Designing a nanobody against chorismate mutase

The target is a chorismate mutase from a BD1-7 clade bacterium, a type of enzyme that converts chorismate to prephenate. The site is mostly helical, with one face running from R85 to K99 and another from R146 to H154, next to the loop residues Q142 and K143.

Target sequence: MSTSIFAVTRCPVDTLLVSDSTRYVYLKPTRLRLLMIVTMLFFPCSSWASEWSGVFSLMHQRLGWMQAVAVDKAHAHKPIEDIARETKVLASSVASAQKAGLDAESTRHFFQTQIAVAKAIQYRWMAEYVVSGAPKSEYSLQKDIRPKLIDLGHSMVASIAVALSQEGALTAQDLTAFENTLSLPMLHDGDKKALFESLRAIRLQDHR

Starting nanobody: EVQLVESGGGLVQAGGSLRLSCVASGITSDDNNLAWYRQPPGNERDWVATIAYGLTEEADSVKGRFTVSRDNAKNTLYLQMNSLEPEDTATYYCWDRYSNIWGQGTLVTVSS

Here is the predicted structure of the unmutated complex.
């Protein structure tokens, strides 16, 4: 789970702080200064990963578990939908969002959308498994998968709050990067659009 | 530094109840992902229950009999064990998934 995106932000003028020393190719000072200046002028600070790209990665990771969930449910003959648990997961996610300074209703809508898409992926895999049989289960839903999903969901909440605070709301220009990151089997283009629009709608609390 | 200290183990007759406690220190959030495991004599550790962000899961072998909960004010994880059977005899461990820190365990012996 990667909140470990070190975002040493930005304009790396400090990269002229060479760690010295033992690997000298001597350059004439004038040419070296000119090269460094030109390099800095052409190095866009935007080459660093954004906070939003970390959010997209967490969403990709969480949705990536849905095949394993479907495999476990196929072998255990459990239904995909579990309204009672989905209700508790939603309430827990919204509570975490409020603690992180996010608006409850816009966040609720996002998690409702994510739950719906997660179920859609599971149903699509289950349809395949009706015909082909499910592959061997490597993970227990209760022991292995659900703790990871909970961790990813709450890391996602924290990362959304940071991204909104530092970078502001997503715009339509972010959709391509979002769709490229959320490349998974059984995740359809319409699902990605619904997820993106609900994520884009999340707001900070008014009195943060 | 995360530290976990279990207590509440002991000898109990089959059909009885015990409540185990795990006092957590060094955990900065009320929402940590904490679990109970148990190790029966001569066997490997088995997962028993997890609580994270108010969501709980229990192993099928204890579902309906054991309940995991957390008291955030005391930074304490609980395992309420009812309808105990001799097969529940084990050393019970508390585990923090984030730090991968284990407690030292508390022994539960269920006699017939």
């Amino acid at each position: 789970m990667s909140t470990s995106i070190f975002a040493v932000t930005r304009c790396p003028v400090d990269t002229l702080l060479v760690s010295d020393s033992t690997r000298y190719v001597y350059l004439k000072p004038t040419r070296l200064r000119l090269l460094m200046i030109v390099t800095m002028l052409f190095f866009p600070c935007s080459s660093w990963a954004s906070e939003w790209s970390g959010v997209f990665s967490l969403m990709h990771q969480r949705l990536g578990w849905m095949q394993a969930v479907a495999v476990d449910k196929a072998h255990a003959h459990k239904p995909i939908e579990d309204i009672a648990r989905e209700t508790k997961v939603l309430a827990s996610s919204v509570a975490s969002a409020q603690k992180a300074g996010l608006d409850a209703e816009s966040t609720r809508h996002f998690f409702q959308t994510q739950i719906a898409v997660a179920k859609a992926i599971q149903y699509r895999w289950m349809a395949e498994y009706v015909v082909s049989g499910a592959p061997k289960s490597e993970y227990s839903l209760q022991k292995d998968i659900r703790p990871k999903l909970i961790d990813l969901g709450h890391s996602m909440v924290a990362s959304i709050a940071v991204a909104l605070s530092q970078e502001g709301a997503l715009t339509a220009q972010d959709l391509t990067a979002f769709e490229n990151t959320l490349s998974l089997p059984m995740l359809h283009d319409g699902d990605k659009k619904a997820l993106f629009e609900s994520l884009r709608a999340i707001r900070l609390q008014d009195h943060r | 530094e995360v530290q976990l200290v279990e207590s509440g183990g002991g000898l109990v007759q089959a059909g009885g109840s015990l409540r185990l406690s795990c006092v957590a220190s060094g955990i900065t959030s009320d929402d940590n992902n904490l679990a109970w495991y148990r190790q029966p004599p001569g066997n490997e550790r088995d997962w028993v229950a997890t609580i994270a962000y108010g969501l709980t899961e229990e192993a099928d072998s204890v579902k309906g009999r054991f309940t995991v909960s957390r008291d955030n004010a005391k930074n304490t994880l609980y395992l309420q064990m009812n309808s105990l059977e001799p097969e529940d005899t084990a050393t019970y461990y508390c585990w923090d998934r984030y730090s991968n820190i284990w407690g030292q365990g508390t022994l539960v012996t269920v006699s017939s």

Numbering is sequential along each chain and follows no antibody scheme. All structures and outcomes here are computed predictions, not laboratory measurements.

Initially, the binder's CDR2 loop lays Y53 and L55 against the target helices and pairs E57 with target R85 and R146. In CDR1, D31 reaches target K99, while N33 joins Y98 of CDR3 in hydrogen bonding to target D151. Each candidate adds mutations to the template, meaning the best design so far, and is compared with it.

The first candidate combines Y53E and E58L, which are predicted to impair binding severely. Glutamate at 53 hydrogen bonds to target S92 and H154, but loses the tyrosine's packing against H154. Position 58 keeps its backbone hydrogen bond to target Q142. The missing ring is a plausible cause, although the paired mutations cannot be separated.

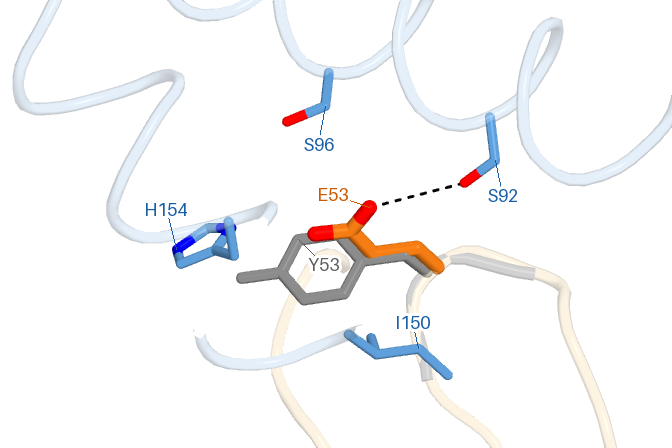
Y53E beside target S92, I150 and H154, with the old side chain gray, the new one orange and target residues blue. Throughout, dashed lines are the polar contacts of just the one model drawn; a bond that most other predictions lack is treated as absent in the text.

Following N32H in CDR1, the complex shows essentially unchanged predicted binding. Neither asparagine nor histidine makes steady contact with the target, so the mutation is dropped.

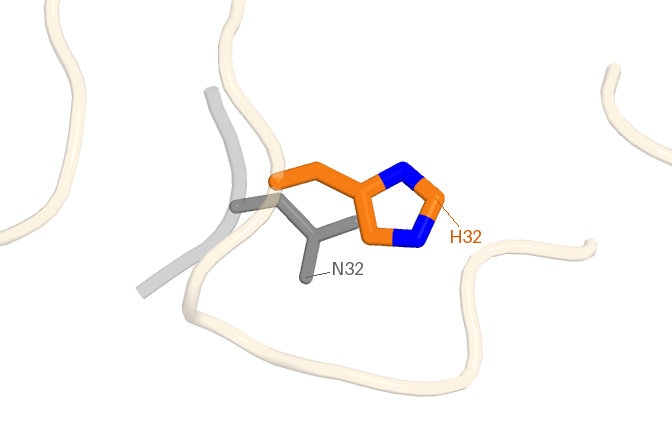
N32H, with no target residue close enough to be drawn.

N100K in CDR3 leaves the modelled hold on the target about as it was. This position also lacks a lasting contact before or after, so the added charge has no evident partner. The template stays.

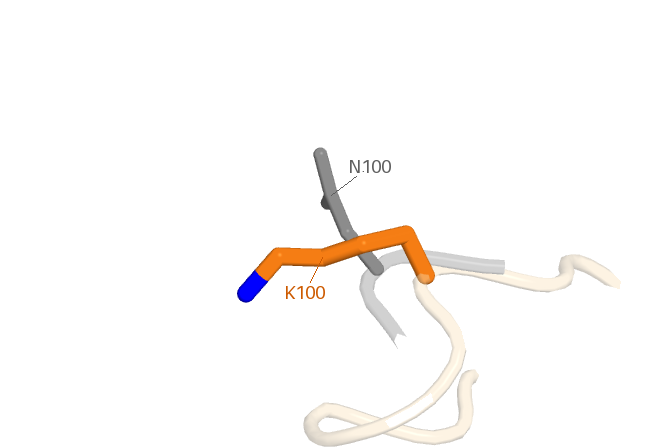
N100K, with no target residue near enough to show.

Swapped into the template, T50H, Y53R, E57Y and Y98R sharply reduce predicted binding. The model cannot place this candidate reliably, so only the old contacts offer clues. The mutations remove the ring lying on target I150 and H154 and the acid paired with target R85 and R146, while adding positive charge near a site already rich in it.

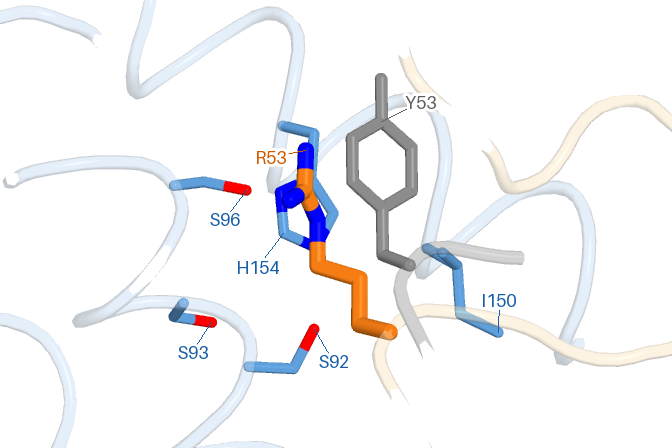
Y53R, laid onto the template's pose, near target S92, I150 and H154.

With T50M, A52R, Y53R and Y98K, the complex shows greatly impaired predicted binding, and its arrangement is again uncertain. Binder T50 and A52 only graze target P147 and I150, respectively. Long replacements may crowd that helix, but the loss of the binder's Y53 and Y98 could matter as much.

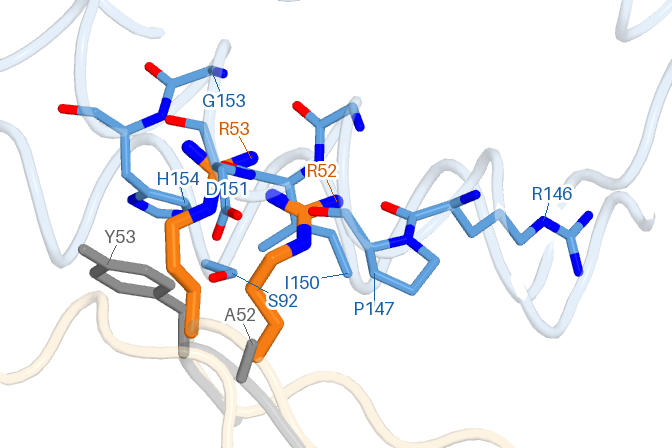
A52R and Y53R, laid onto the template's pose, near target S92, P147, I150 and H154.

L55E with Y98L leaves the expected hold looser. Leucine 55 nestles among target K88, V89, S92 and I150, whereas glutamate gains a hydrogen bond to S92 but loses K88 and V89. Leucine at 98 cannot replace the tyrosine's hydrogen bond to target D151 and makes no steady contact. Either loss could contribute.

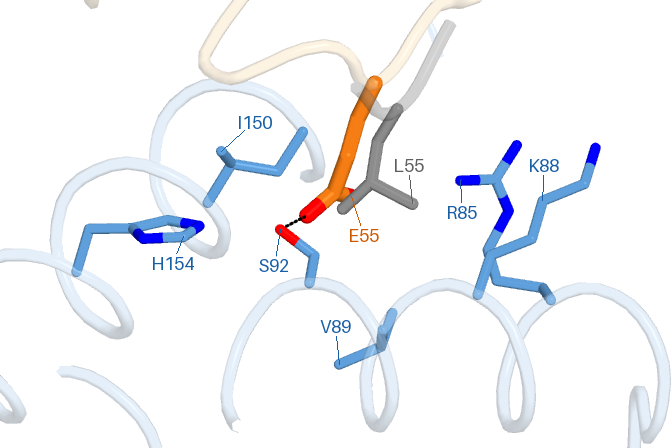
L55E among target K88, V89, S92 and I150.

Introduced together, L55D and E57H weaken predicted binding drastically, and no dependable pose emerges. Aspartate is a poor chemical match for the leucine's largely nonpolar surroundings, and histidine lacks the negative charge that attracts target R85 and R146.

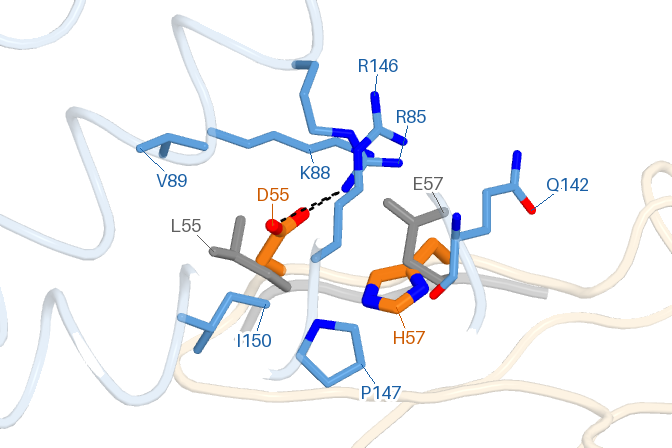
L55D and E57H near target R85, V89, R146 and I150.

Following A52G and E57D, the complex shows improved predicted binding. Aspartate keeps the salt bridges to target R85 and R146 and the packing on Q142, though it no longer packs against the arginines. Glycine, like alanine, just brushes target I150. A shorter acid may hold its charge with less freedom to move, or glycine may let CDR2 settle, but the contacts do not decide the matter. Both mutations enter the template.

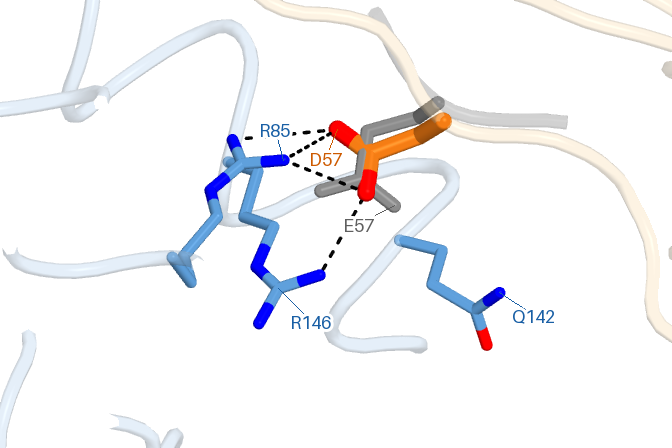
E57D with target R85, Q142 and R146.

N33S, G52R, L55M and D57N leave the predicted hold much looser, with no trustworthy pose. Asparagine at 57 is about the size of aspartate but is neutral, so it cannot form the salt bridges. Arginine also puts great bulk at 52, and no single mutation can be blamed.

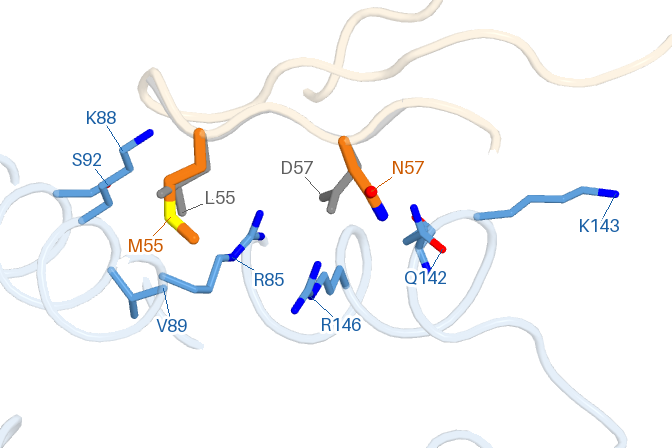
L55M and D57N, laid onto the template's pose, near target R85, V89, S92 and R146.

Placed in the template, R97N in CDR3 does not appreciably alter predicted binding. The arginine packs on target P147 and forms a salt bridge with D151, but sits near the like charge of K148. Asparagine only skims P147 and D151. Lost attraction and relieved repulsion may cancel, and R97 stays.

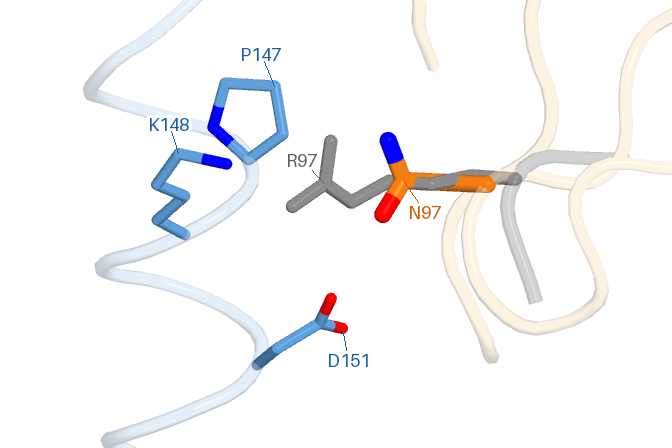
R97N near target P147, K148 and D151.

After D30T, Y53I, L55M and D57L, the complex shows far weaker predicted binding and no well-defined arrangement. In the template, binder D30 pairs with target K99, so this candidate removes acids from separate basic patches. It also gives up the ring at 53.

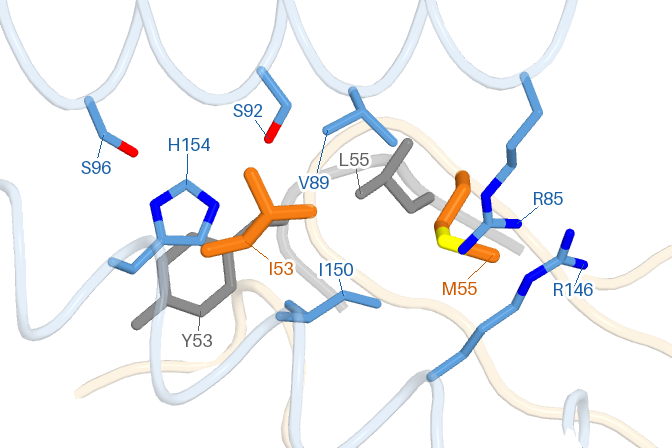
Y53I and L55M, laid onto the template's pose, near target V89, S92, I150 and H154.

D30E, Y53L, E58S and R97I loosen the modelled hold greatly, leaving the binder's position uncertain. Position 30 remains acidic, and position 58 binds target Q142 through its backbone, so suspicion falls more on the ring lost at 53 and the salt bridge lost at 97. Since R97N was tolerated, the ring seems the likelier cause.

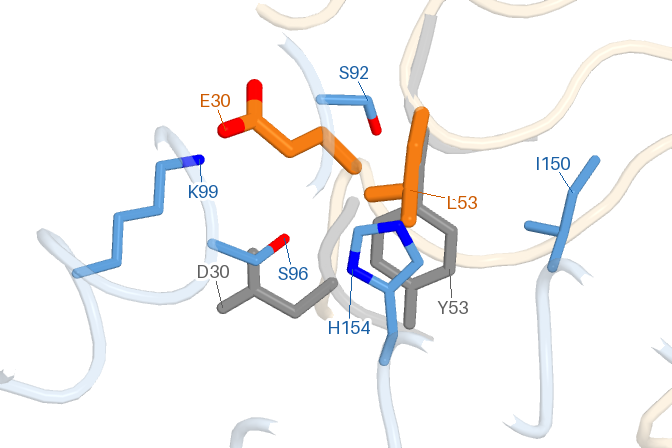
D30E and Y53L, laid onto the template's pose, near target K99, I150 and H154.

Swapped into the template, N33I boosts predicted binding. Asparagine rests on target P147 and hydrogen bonds to D151. Isoleucine gives up that bond but packs against both P147 and I150. As the only mutation, it earns the credit, and it suggests that covering this nonpolar patch is worth more than the polar contact. I33 is carried forward.

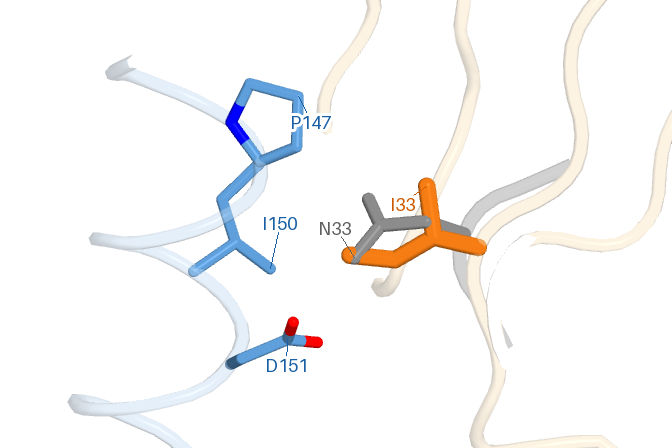
N33I against target P147, I150 and D151.

Following D31P, Y53H, D57G and R97I, predicted binding falls steeply and the model finds no reliable placement. Binder D31 by now makes only slight contact with target K99, though proline could reshape CDR1. Glycine at 57 abandons target R85 and R146, and histidine offers a smaller, more polar ring at 53.

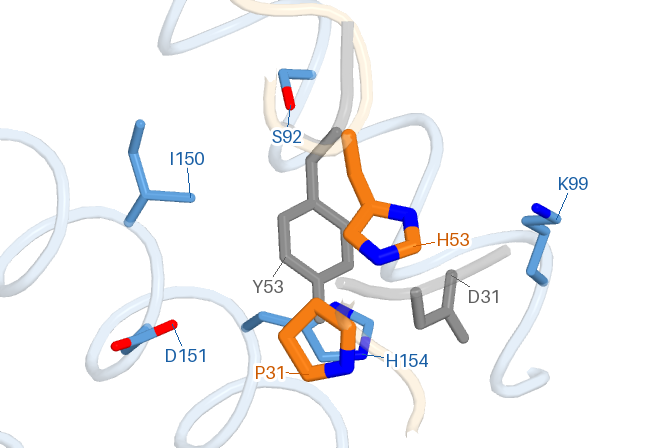
D31P and Y53H, laid onto the template's pose, near target K99, I150 and H154.

D31E, I33L, G52S and L55Q leave the expected hold far weaker. Polar contacts appear: binder E31 pairs with target K99, Q55 hydrogen bonds to target S92, and framework D60 to target Q142. However, L33 loses target I150, Q55 loses target K88, and R97 no longer packs on target P147, while binder K63 approaches the like charge of target R85. The new bonds apparently fail to repay these costs.

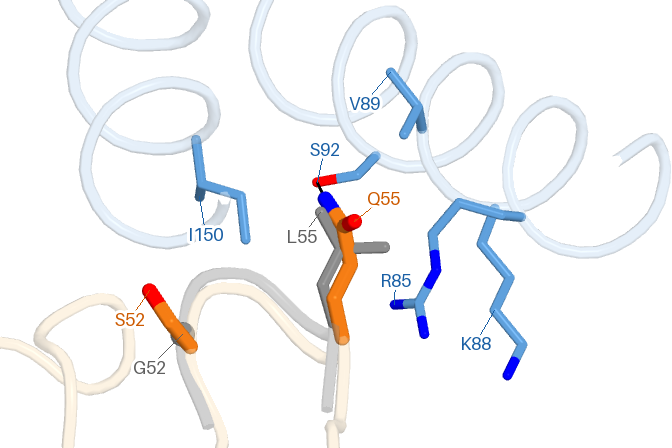
G52S and L55Q near target K88, V89, S92 and I150.

On its own, L55S severely impairs predicted binding and yields no convincing pose. Serine is probably too small and polar to fill the space among target K88, V89, S92 and I150. This isolates the importance of the leucine, whose removal may also have hurt the earlier candidates that replace it.

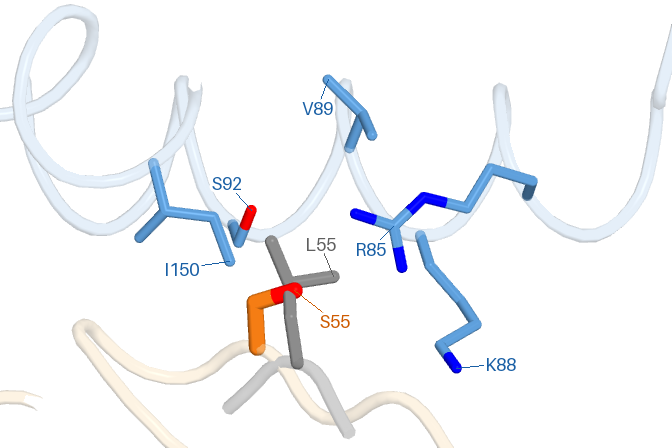
L55S among target K88, V89, S92 and I150.

With S29V, R97Y, Y98H and N100K, the complex shows stronger predicted binding. Tyrosine at 97 gives up the salt bridge but packs along target P147, K148 and D151 without repelling the lysine. Histidine at 98 hydrogen bonds to target D151, a contact that Y98 no longer makes in the template. Elsewhere, binder D30 gains a salt bridge to target K99, and I33 extends its packing to target D151. Positions 29 and 100 make no steady contact, so the mutations at 97 and 98 are the likelier contributors, though neither is tested alone. The whole set is kept.

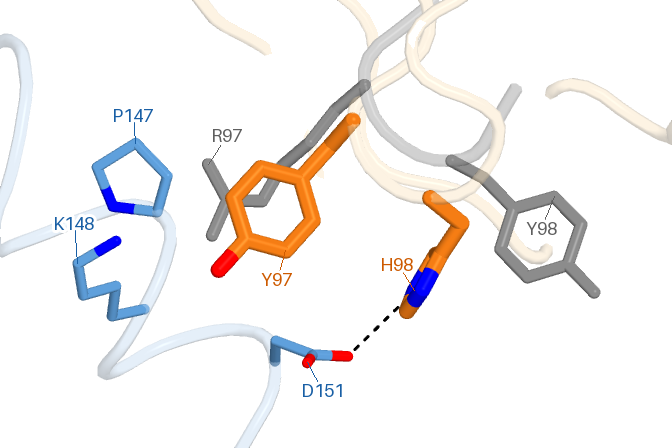
R97Y and Y98H beside target P147, K148 and D151.

This candidate is the best overall, carrying S29V, N33I, A52G, E57D, R97Y, Y98H and N100K. Its interface is modelled with confidence, and its predicted binding is far better than that of the starting nanobody.

Final nanobody: EVQLVESGGGLVQAGGSLRLSCVASGITVDDNILAWYRQPPGNERDWVATIGYGLTDEADSVKGRFTVSRDNAKNTLYLQMNSLEPEDTATYYCWDYHSKIWGQGTLVTVSS

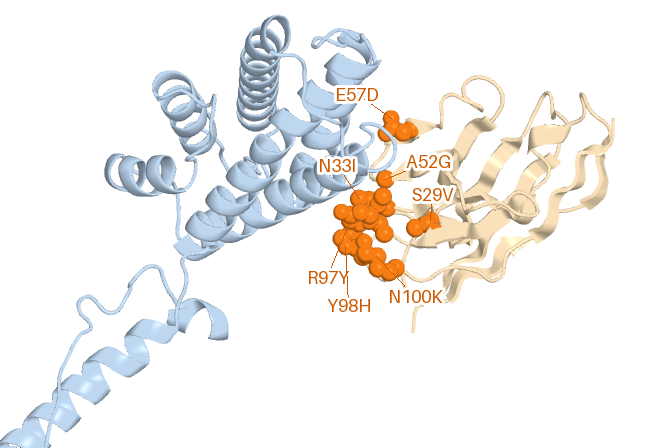
The whole final complex, with the target pale blue, the binder pale orange and side chains that differ from the start as orange spheres.

Against this target, the predictions favor a nonpolar center bordered by acids. In the binder, the center consists of isoleucine at 33 on target P147 and I150, leucine at 55 on target V89 and I150, and tyrosine at 53 on target I150 and H154. Around it, an acid at 57 serves target R85 and R146, and acids at 30 and 31 serve target K99. A neutral aromatic at 97 and a hydrogen-bonding residue at 98 suit the target surface around K148 and D151. Binder W47 and the backbone at 56 and 58 complete the interface, while the substitutions at 32 and 100 matter little.

The predictions argue against polar residues at 55, bulk at 52, and removing either the tyrosine at 53 or the charge at 57, although only the first of these rests on an isolated mutation. They also caution against trading close nonpolar packing for an extra hydrogen bond.